Nanobody design against an Arthrobacter excisionase

The target is the excisionase of Arthrobacter sp. H-02-3, and the sequence used may be just one domain of the protein.

Target sequence: MVNDLLAPTELGARLGKSQAALAQWRYLGVGPKFIKLGRNIRYRASDVEAWLDRQTMQRTGDTADGAS

Starting nanobody: QVQLVESGGGSVQAGGSLRLSCAASGSTFTILVMGWFRQAPGKEREGVAALRTLTGKTYYADSVKGRFTVSLDNAKNTVYLQMNSLKPEDTALYYCAARRGGIRGWHRERIYRYWGQGTQVTVSA

Predicted starting complex, target first:
């Protein structure tokens, strides 16, 4: 079991997002959960994965809303 | 941007083992799920196993649980499929696939953006 913490630079590389985009997400409260350790921001890998699962759709109309 | 190359296929007798490899190259930092699929003659391609690259958590089709193990090289650029206790029904062309999103729907081929060319596994009775 791994309890990895990712720095914002690492997460940005993994998601293909700029540091500005991640900061905006944190300000707006729309991205993965994050941890403030003093001035430092960290992301728990499991929280990133949970957030990604909420963003993932199989296909609009194939799931909750029926067939299209 | 991402190229996947499978290797390690071959012929074995039932009960045998094979280890497949999937080497990823290119812009691999954004790959968050790696999966293995197979297509037997006359059948649709089906998901076999998948792995989350951030945590290493793994998922398996019921038909291979306990026999197959997916793992990731510590460099995160190569995924392995260890196949033990092989059966004739495991005969198929095995494909490696990769995506940038989460794990939901991991067994469905349509969620994966990158695909390898496949490696043949043949299991004799």
């Amino acid at each position: 079991m791994v309890n990895d913490l990712l720095a914002p630079t690492e997460l940005g590389a993994r998601l293909g997002k700029s540091q500005a985009a991640l900061a905006q997400w944190r300000y707006l409260g729309v991205g993965p959960k994050f941890i403030k350790l003093g001035r430092n921001i960290r992301y728990r890998a499991s929280d990133v994965e949970a957030w990604l699962d909420r963003q993932t759709m199989q296909r609009t109309g194939d799931t909750a809303d029926g067939a299209s | 941007q991402v190229q996947l190359v499978e290797s390690g296929g071959g012929s074995v007798q039932a009960g045998g083992s094979l280890r497949l490899s999937c080497a990823a190259s290119g812009s691999t930092f954004t790959i968050l799920v790696m999966g293995w699929f197979r297509q037997a003659p006359g059948k649709e391609r089906e998901g076999v196993a998948a792995l989350r690259t951030l945590t290493g958590k793994t998922y398996y089709a019921d038909s291979v649980k306990g026999r197959f193990t997916v793992s990731l090289d510590n460099a995160k650029n190569t995924v392995y499929l260890q196949m033990n206790s092989l059966k004739p029904e495991d005969t198929a062309l095995y494909y490696c696939a990769a995506r940038r999103g989460g794990i939901r729907g991991w067994h469905r081929e349509r969620i994966y953006r990158y695909w390898g060319q496949g490696t043949q596994v043949t299991v004799s009775a």

The site comprises the target's helical residues Ala13 to Leu15, Ala45, Ser46, Val48, Glu49, Leu52, Asp53 and Thr56, with Met1 to Asn3, Leu6 and Gly16 in loops. Numbering is sequential along each chain and follows no antibody scheme. All structures and binding changes here are computed from modelled interfaces, not measured. Each variant is made from the running best and compared with it.

Variant 1. Arg100Tyr, in CDR3, ranks about the same as the starting nanobody. Neither can be placed reliably on the target, so there are no contacts to compare, and the start remains the running best.

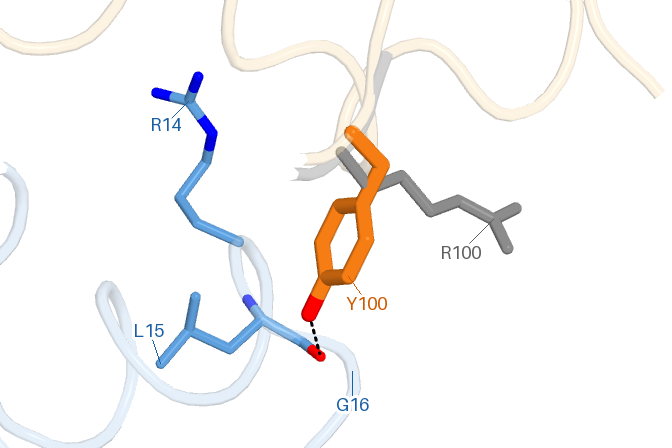
Arg100Tyr near the target's Arg14, Leu15 and Gly16, with the old side chain gray, the new one orange and target residues blue. The close-ups each come from a single predicted structure, whose polar contacts are dashed; a bond that most other predictions lack is treated as absent in the text.

Variant 2. Thr30Arg, in CDR1, ranks better and becomes the running best. The nanobody now has a defined pose, with Arg30 lying against the target's Arg14 and Gly16. The longer side chain may help by reaching across the end of that helix.

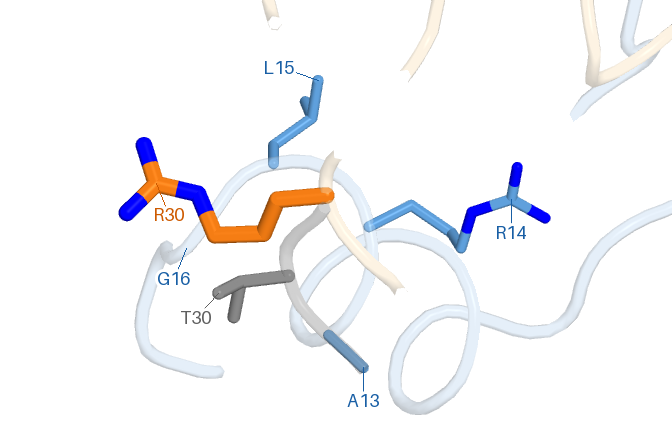
Thr30Arg beside target residues Ala13 to Gly16.

Variant 3. Arg30Ile in CDR1, together with Ile103Asn in CDR3, ranks far worse. Arg30 had touched the target's Arg14 and Gly16, and the Ile103 backbone had hydrogen-bonded to its Asp53, but the pose is now uncertain. One change shortens a side chain and the other makes one polar, and either could be responsible.

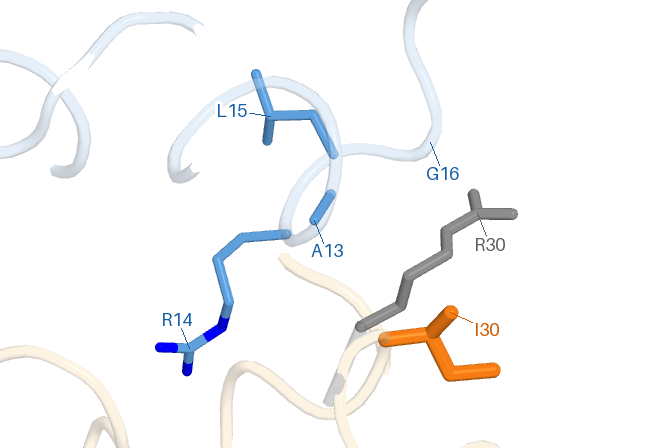
Arg30Ile near the target's Ala13 to Gly16, with the variant overlaid on the earlier pose.

Variant 4. With Thr55Asn in CDR2, predicted binding is far weaker. Thr55 rests against the target's Ala45 and Glu49 and hydrogen-bonds to Glu49 through both backbone and side chain. Asparagine leaves no dependable pose, perhaps because its amide cannot replace threonine's compact pairing of a hydroxyl and a methyl.

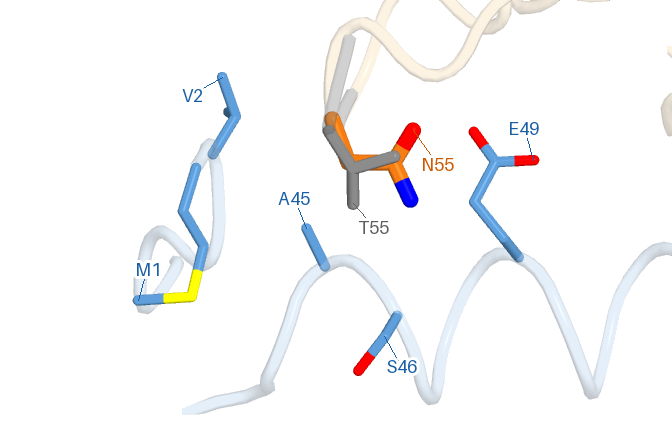
Thr55Asn with the target's Ala45, Ser46 and Glu49.

Variant 5. Arg113Lys, in CDR3, leaves the ranking about level and is not kept. Arg113 touches Ala67 in the target's tail, whereas lysine keeps the charge but finds no lasting partner, and the pose shifts. That contact appears dispensable.

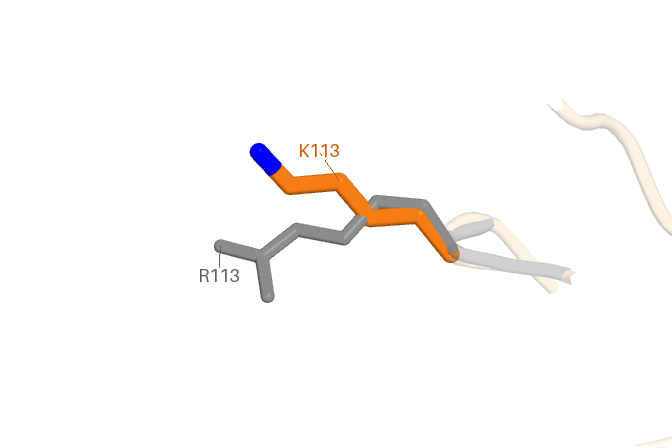
Arg113Lys, with the old binder overlaid on the new pose and no target residue near enough to draw.

Variant 6. Phe29Leu, in CDR1, is predicted to bind more tightly and is carried forward. The backbone hydrogen bond to the target's Arg14 survives, while the residue's other contact moves from Ala13 to Arg14 as the pose adjusts. The smaller leucine may sit more easily against the arginine's aliphatic stem.

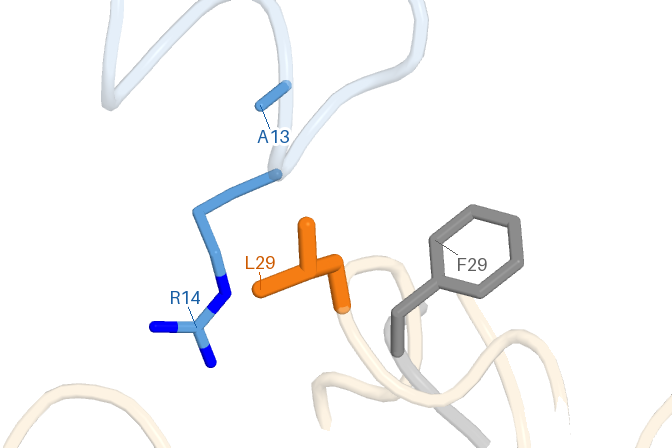
Phe29Leu beside the target's Ala13 and Arg14.

Variant 7. Arg52Ser in CDR2, combined with Arg100Tyr in CDR3, ranks better, and both enter the running best. Arg52 had formed salt bridges with the target's Glu49 and Asp53, whereas Ser52 simply hydrogen-bonds to Glu49. In the shifted pose, the nanobody's Ile103 meets Glu49 and its Arg104 backbone bonds to Asp53. Arg30 and Leu54 lose contact with the target's Arg14, and Thr55 loses its backbone bond to Glu49. Position 100 has no consistent contact before or after, so serine may be making room for CDR3, but the two changes are not separated in this background.

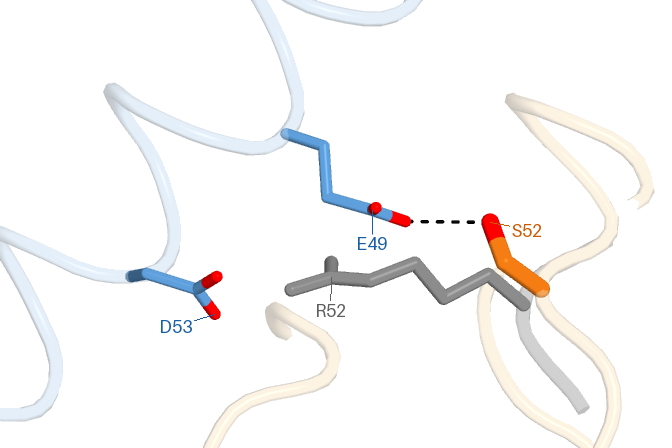
Arg52Ser with the target's Glu49 and Asp53.

Variant 8. Gly101Pro, in CDR3, ranks far worse. The glycine only grazes the target's Leu52, yet with proline the nanobody has no settled placement. The loop probably needs a backbone shape that proline's ring forbids.

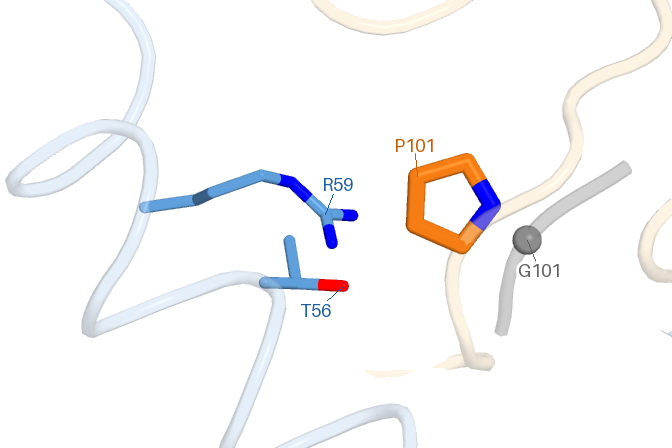
Gly101Pro near the target's Thr56 and Arg59.

Variant 9. Leu54Phe, in CDR2, is predicted to bind far more weakly. Leucine sits against the target's Val48 and Glu49. The ring keeps Val48 and reaches Leu6, Leu11 and Arg14, but gives up Glu49, and the nanobody's Leu29 no longer lies against Arg14. Although it touches more of the target, the extra bulk seems to disturb CDR1.

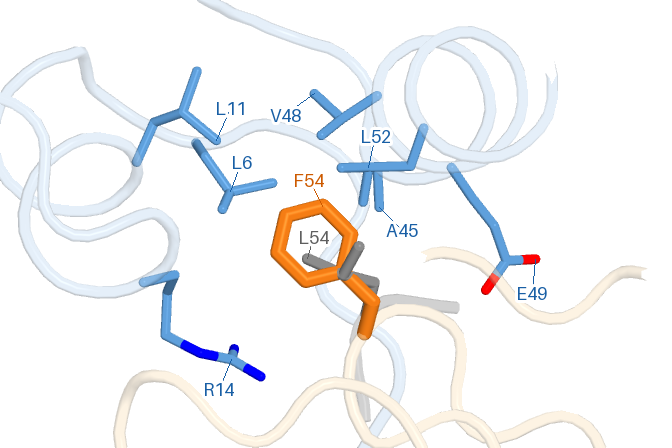
Leu54Phe among the target's Leu6, Leu11, Arg14, Val48 and Glu49.

Variant 10. Ser52Asn, in CDR2, ranks far worse. Asparagine still hydrogen-bonds to the target's Glu49, and the nanobody's Tyr59 adds another bond there. However, Leu54 comes away from Glu49 and Arg30 from the target's Leu15, suggesting that even a modestly larger polar residue unseats the loops.

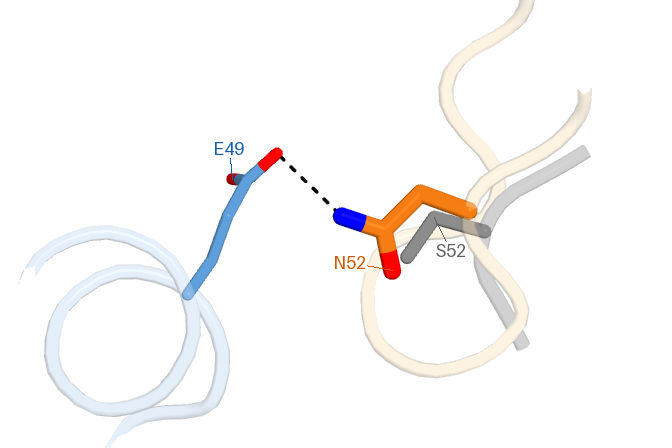
Ser52Asn beside the target's Glu49.

Variant 11. Leu54Val, in CDR2, ranks worse. Valine keeps the contact with the target's Val48 but exchanges Glu49 for Ala45. With both a larger and a smaller hydrophobic residue faring worse, leucine's length and shape appear to suit this spot.

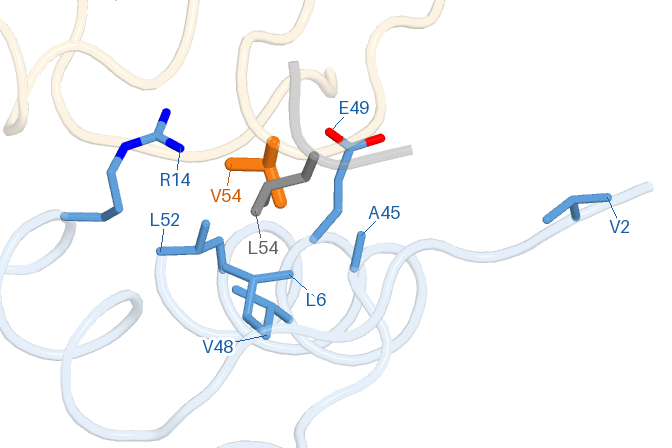
Leu54Val among the target's Ala45, Val48, Glu49 and Leu52.

Variant 12. Ser52Arg with Thr53Val, both in CDR2, gives far weaker predicted binding. Arg52 restores the salt bridges to the target's Glu49 and Asp53, and Thr55 regains hydrogen bonds to Glu49. Val53, lacking threonine's hydroxyl, loses the bond to the target's Arg14 and only brushes it, though Leu54 now reaches that residue. Also gone are the nanobody's backbone bonds from Ile31 to Arg14 and from Arg104 to Asp53, along with Ile103's contact with Glu49. Either change could be the costly one.

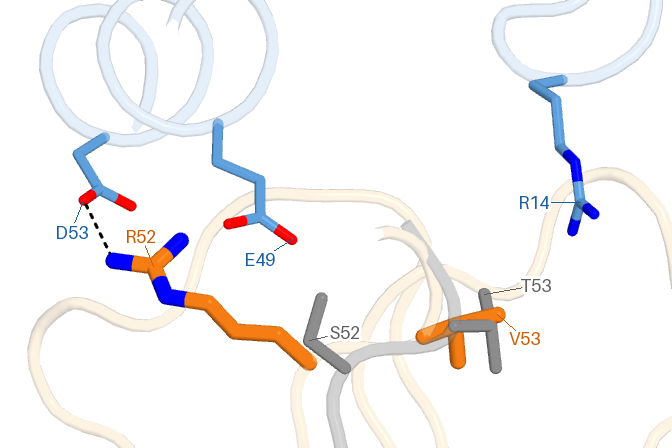
Ser52Arg and Thr53Val with the target's Arg14, Glu49 and Asp53.

Variant 13. Gly102Ile, in CDR3, ranks far worse. Where glycine skims the target's Leu52 and Asp53, isoleucine presses against both and against Thr56. The nanobody's Arg104 gains a salt bridge to Asp53 and Thr55 a hydrogen bond to Glu49, but Ile103 loses its hold on both target residues and Leu32 leaves Arg14. The new side chain probably props the loop away from the helix.

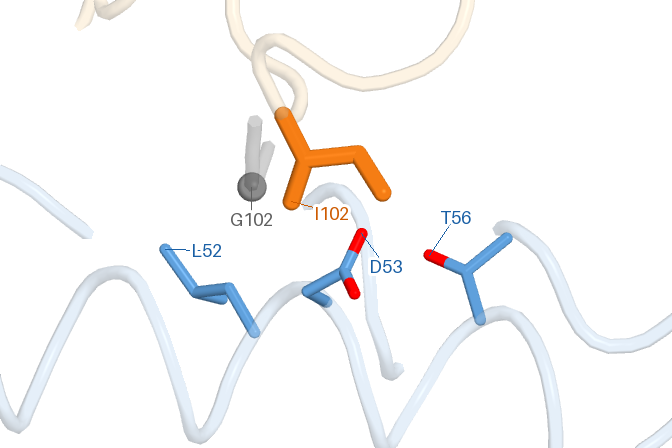
Gly102Ile against the target's Leu52, Asp53 and Thr56.

Variant 14. Arg30Pro in CDR1, plus Gly102Val in CDR3, ranks far worse. Arg30 had lain along the target's Leu15 and Gly16, with Gly102 close to its Leu52 and Asp53, and now no reliable pose emerges. Valine may crowd the helix as isoleucine seems to, but proline could also distort CDR1.

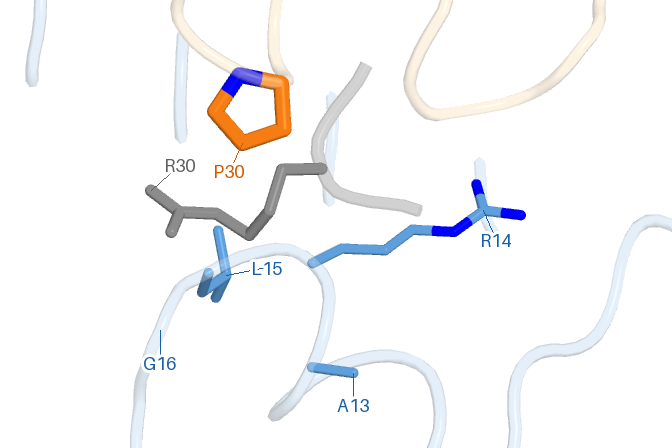
Arg30Pro near target residues Ala13 to Gly16.

Variant 15. Leu54Asp in CDR2, paired with Gly102Ala in CDR3, is predicted to bind far more weakly. The model cannot position this variant with confidence. Aspartate would put a negative charge where leucine met the target's Val48 and acidic Glu49, and alanine would add a methyl near Leu52 and Asp53. Their separate effects are unknown.

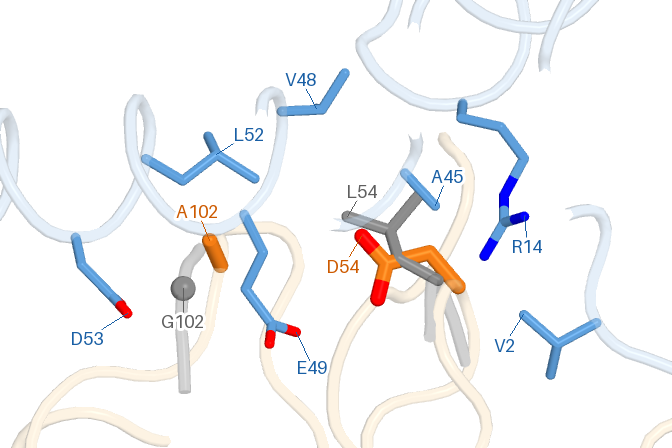
Leu54Asp and Gly102Ala overlaid on the earlier pose, near the target's Val48, Glu49, Leu52 and Asp53.

Variant 16. Ser52Gln and Gly56Asp, both in CDR2, together rank far worse. Gln52 keeps the hydrogen bond to the target's Glu49 and also leans on it, while the nanobody's Thr55 and Ile103 stop resting there. Arg30 leaves the target's Leu15, and Leu54 picks up Arg14. Crowding at 52 is plausible, but Asp56, which like the glycine has no regular partner, could alter the loop or repel the acidic surface.

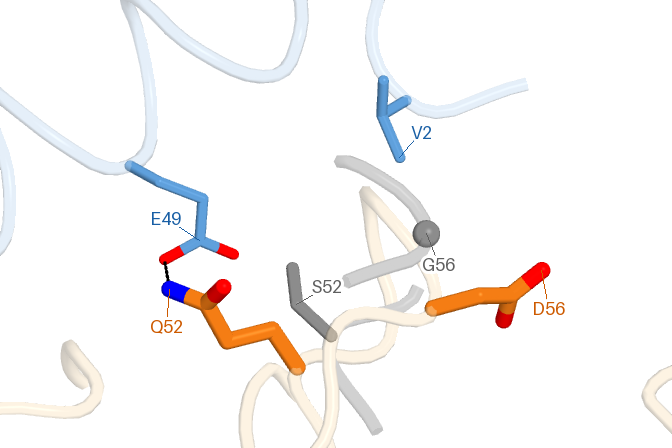
Ser52Gln and Gly56Asp near the target's Val2 and Glu49.

Variant 17. Arg30Thr, in CDR1, ranks about the same, so arginine stays. Threonine makes only light contact with the target's Ala13 to Gly16, but the nanobody's Tyr100 now lies against Leu15 and hydrogen-bonds to its backbone. That may compensate, which would explain why the arginine that helped in variant 2 is replaceable here.

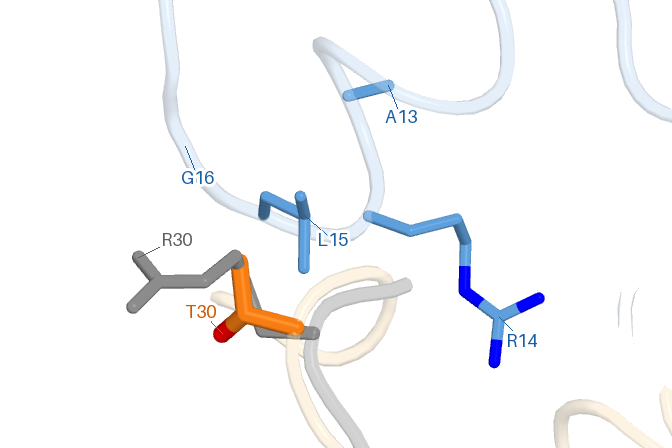
Arg30Thr beside target residues Ala13 to Gly16.

The best design overall is variant 7, which carries Phe29Leu, Thr30Arg, Arg52Ser and Arg100Tyr. It ranks far better than the start, and its predicted interface is moderately confident.

Final nanobody: QVQLVESGGGSVQAGGSLRLSCAASGSTLRILVMGWFRQAPGKEREGVAALSTLTGKTYYADSVKGRFTVSLDNAKNTVYLQMNSLKPEDTALYYCAARYGGIRGWHRERIYRYWGQGTQVTVSA

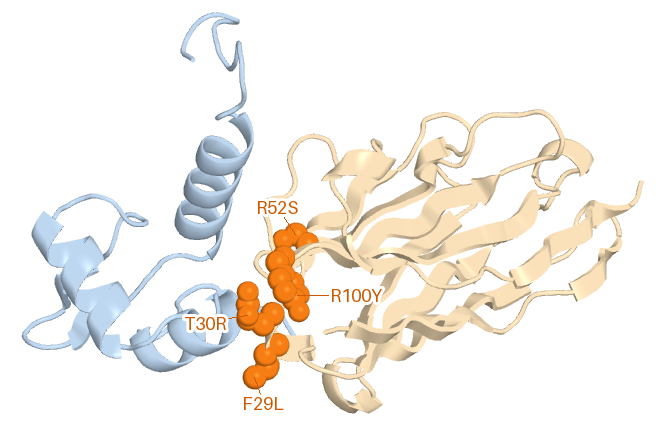
The final complex, with the target pale blue, the nanobody pale orange and side chains that differ from the start as orange spheres.

The predictions favor a binder that holds the target's Arg14 on one side and its Glu49 and Asp53 on the other. Arg14 is bonded by the backbones of the nanobody's Leu29 and Ile31 and by Thr53, with Leu29 and Leu32 lying against it. Leucine is preferred to phenylalanine at 29. Arginine at 30 covers the target's Leu15 and Gly16, though threonine does about as well in the final background.

Around the target's Ala45, Val48 and Glu49, the favored CDR2 has a small hydroxyl side chain at 52, leucine at 54 and threonine at 55. CDR3 bonds to Asp53 through the backbones of Ile103 and Arg104, and the glycines at 101 and 102 probably allow that close approach.

The predictions argue against proline at 101, bulk at 102, larger residues at 52, asparagine at 55, and resizing Leu54 in either direction. Extra salt bridges or hydrophobic contacts do not pay off in these models when they come at the cost of the existing grip on Arg14, Glu49 and Asp53.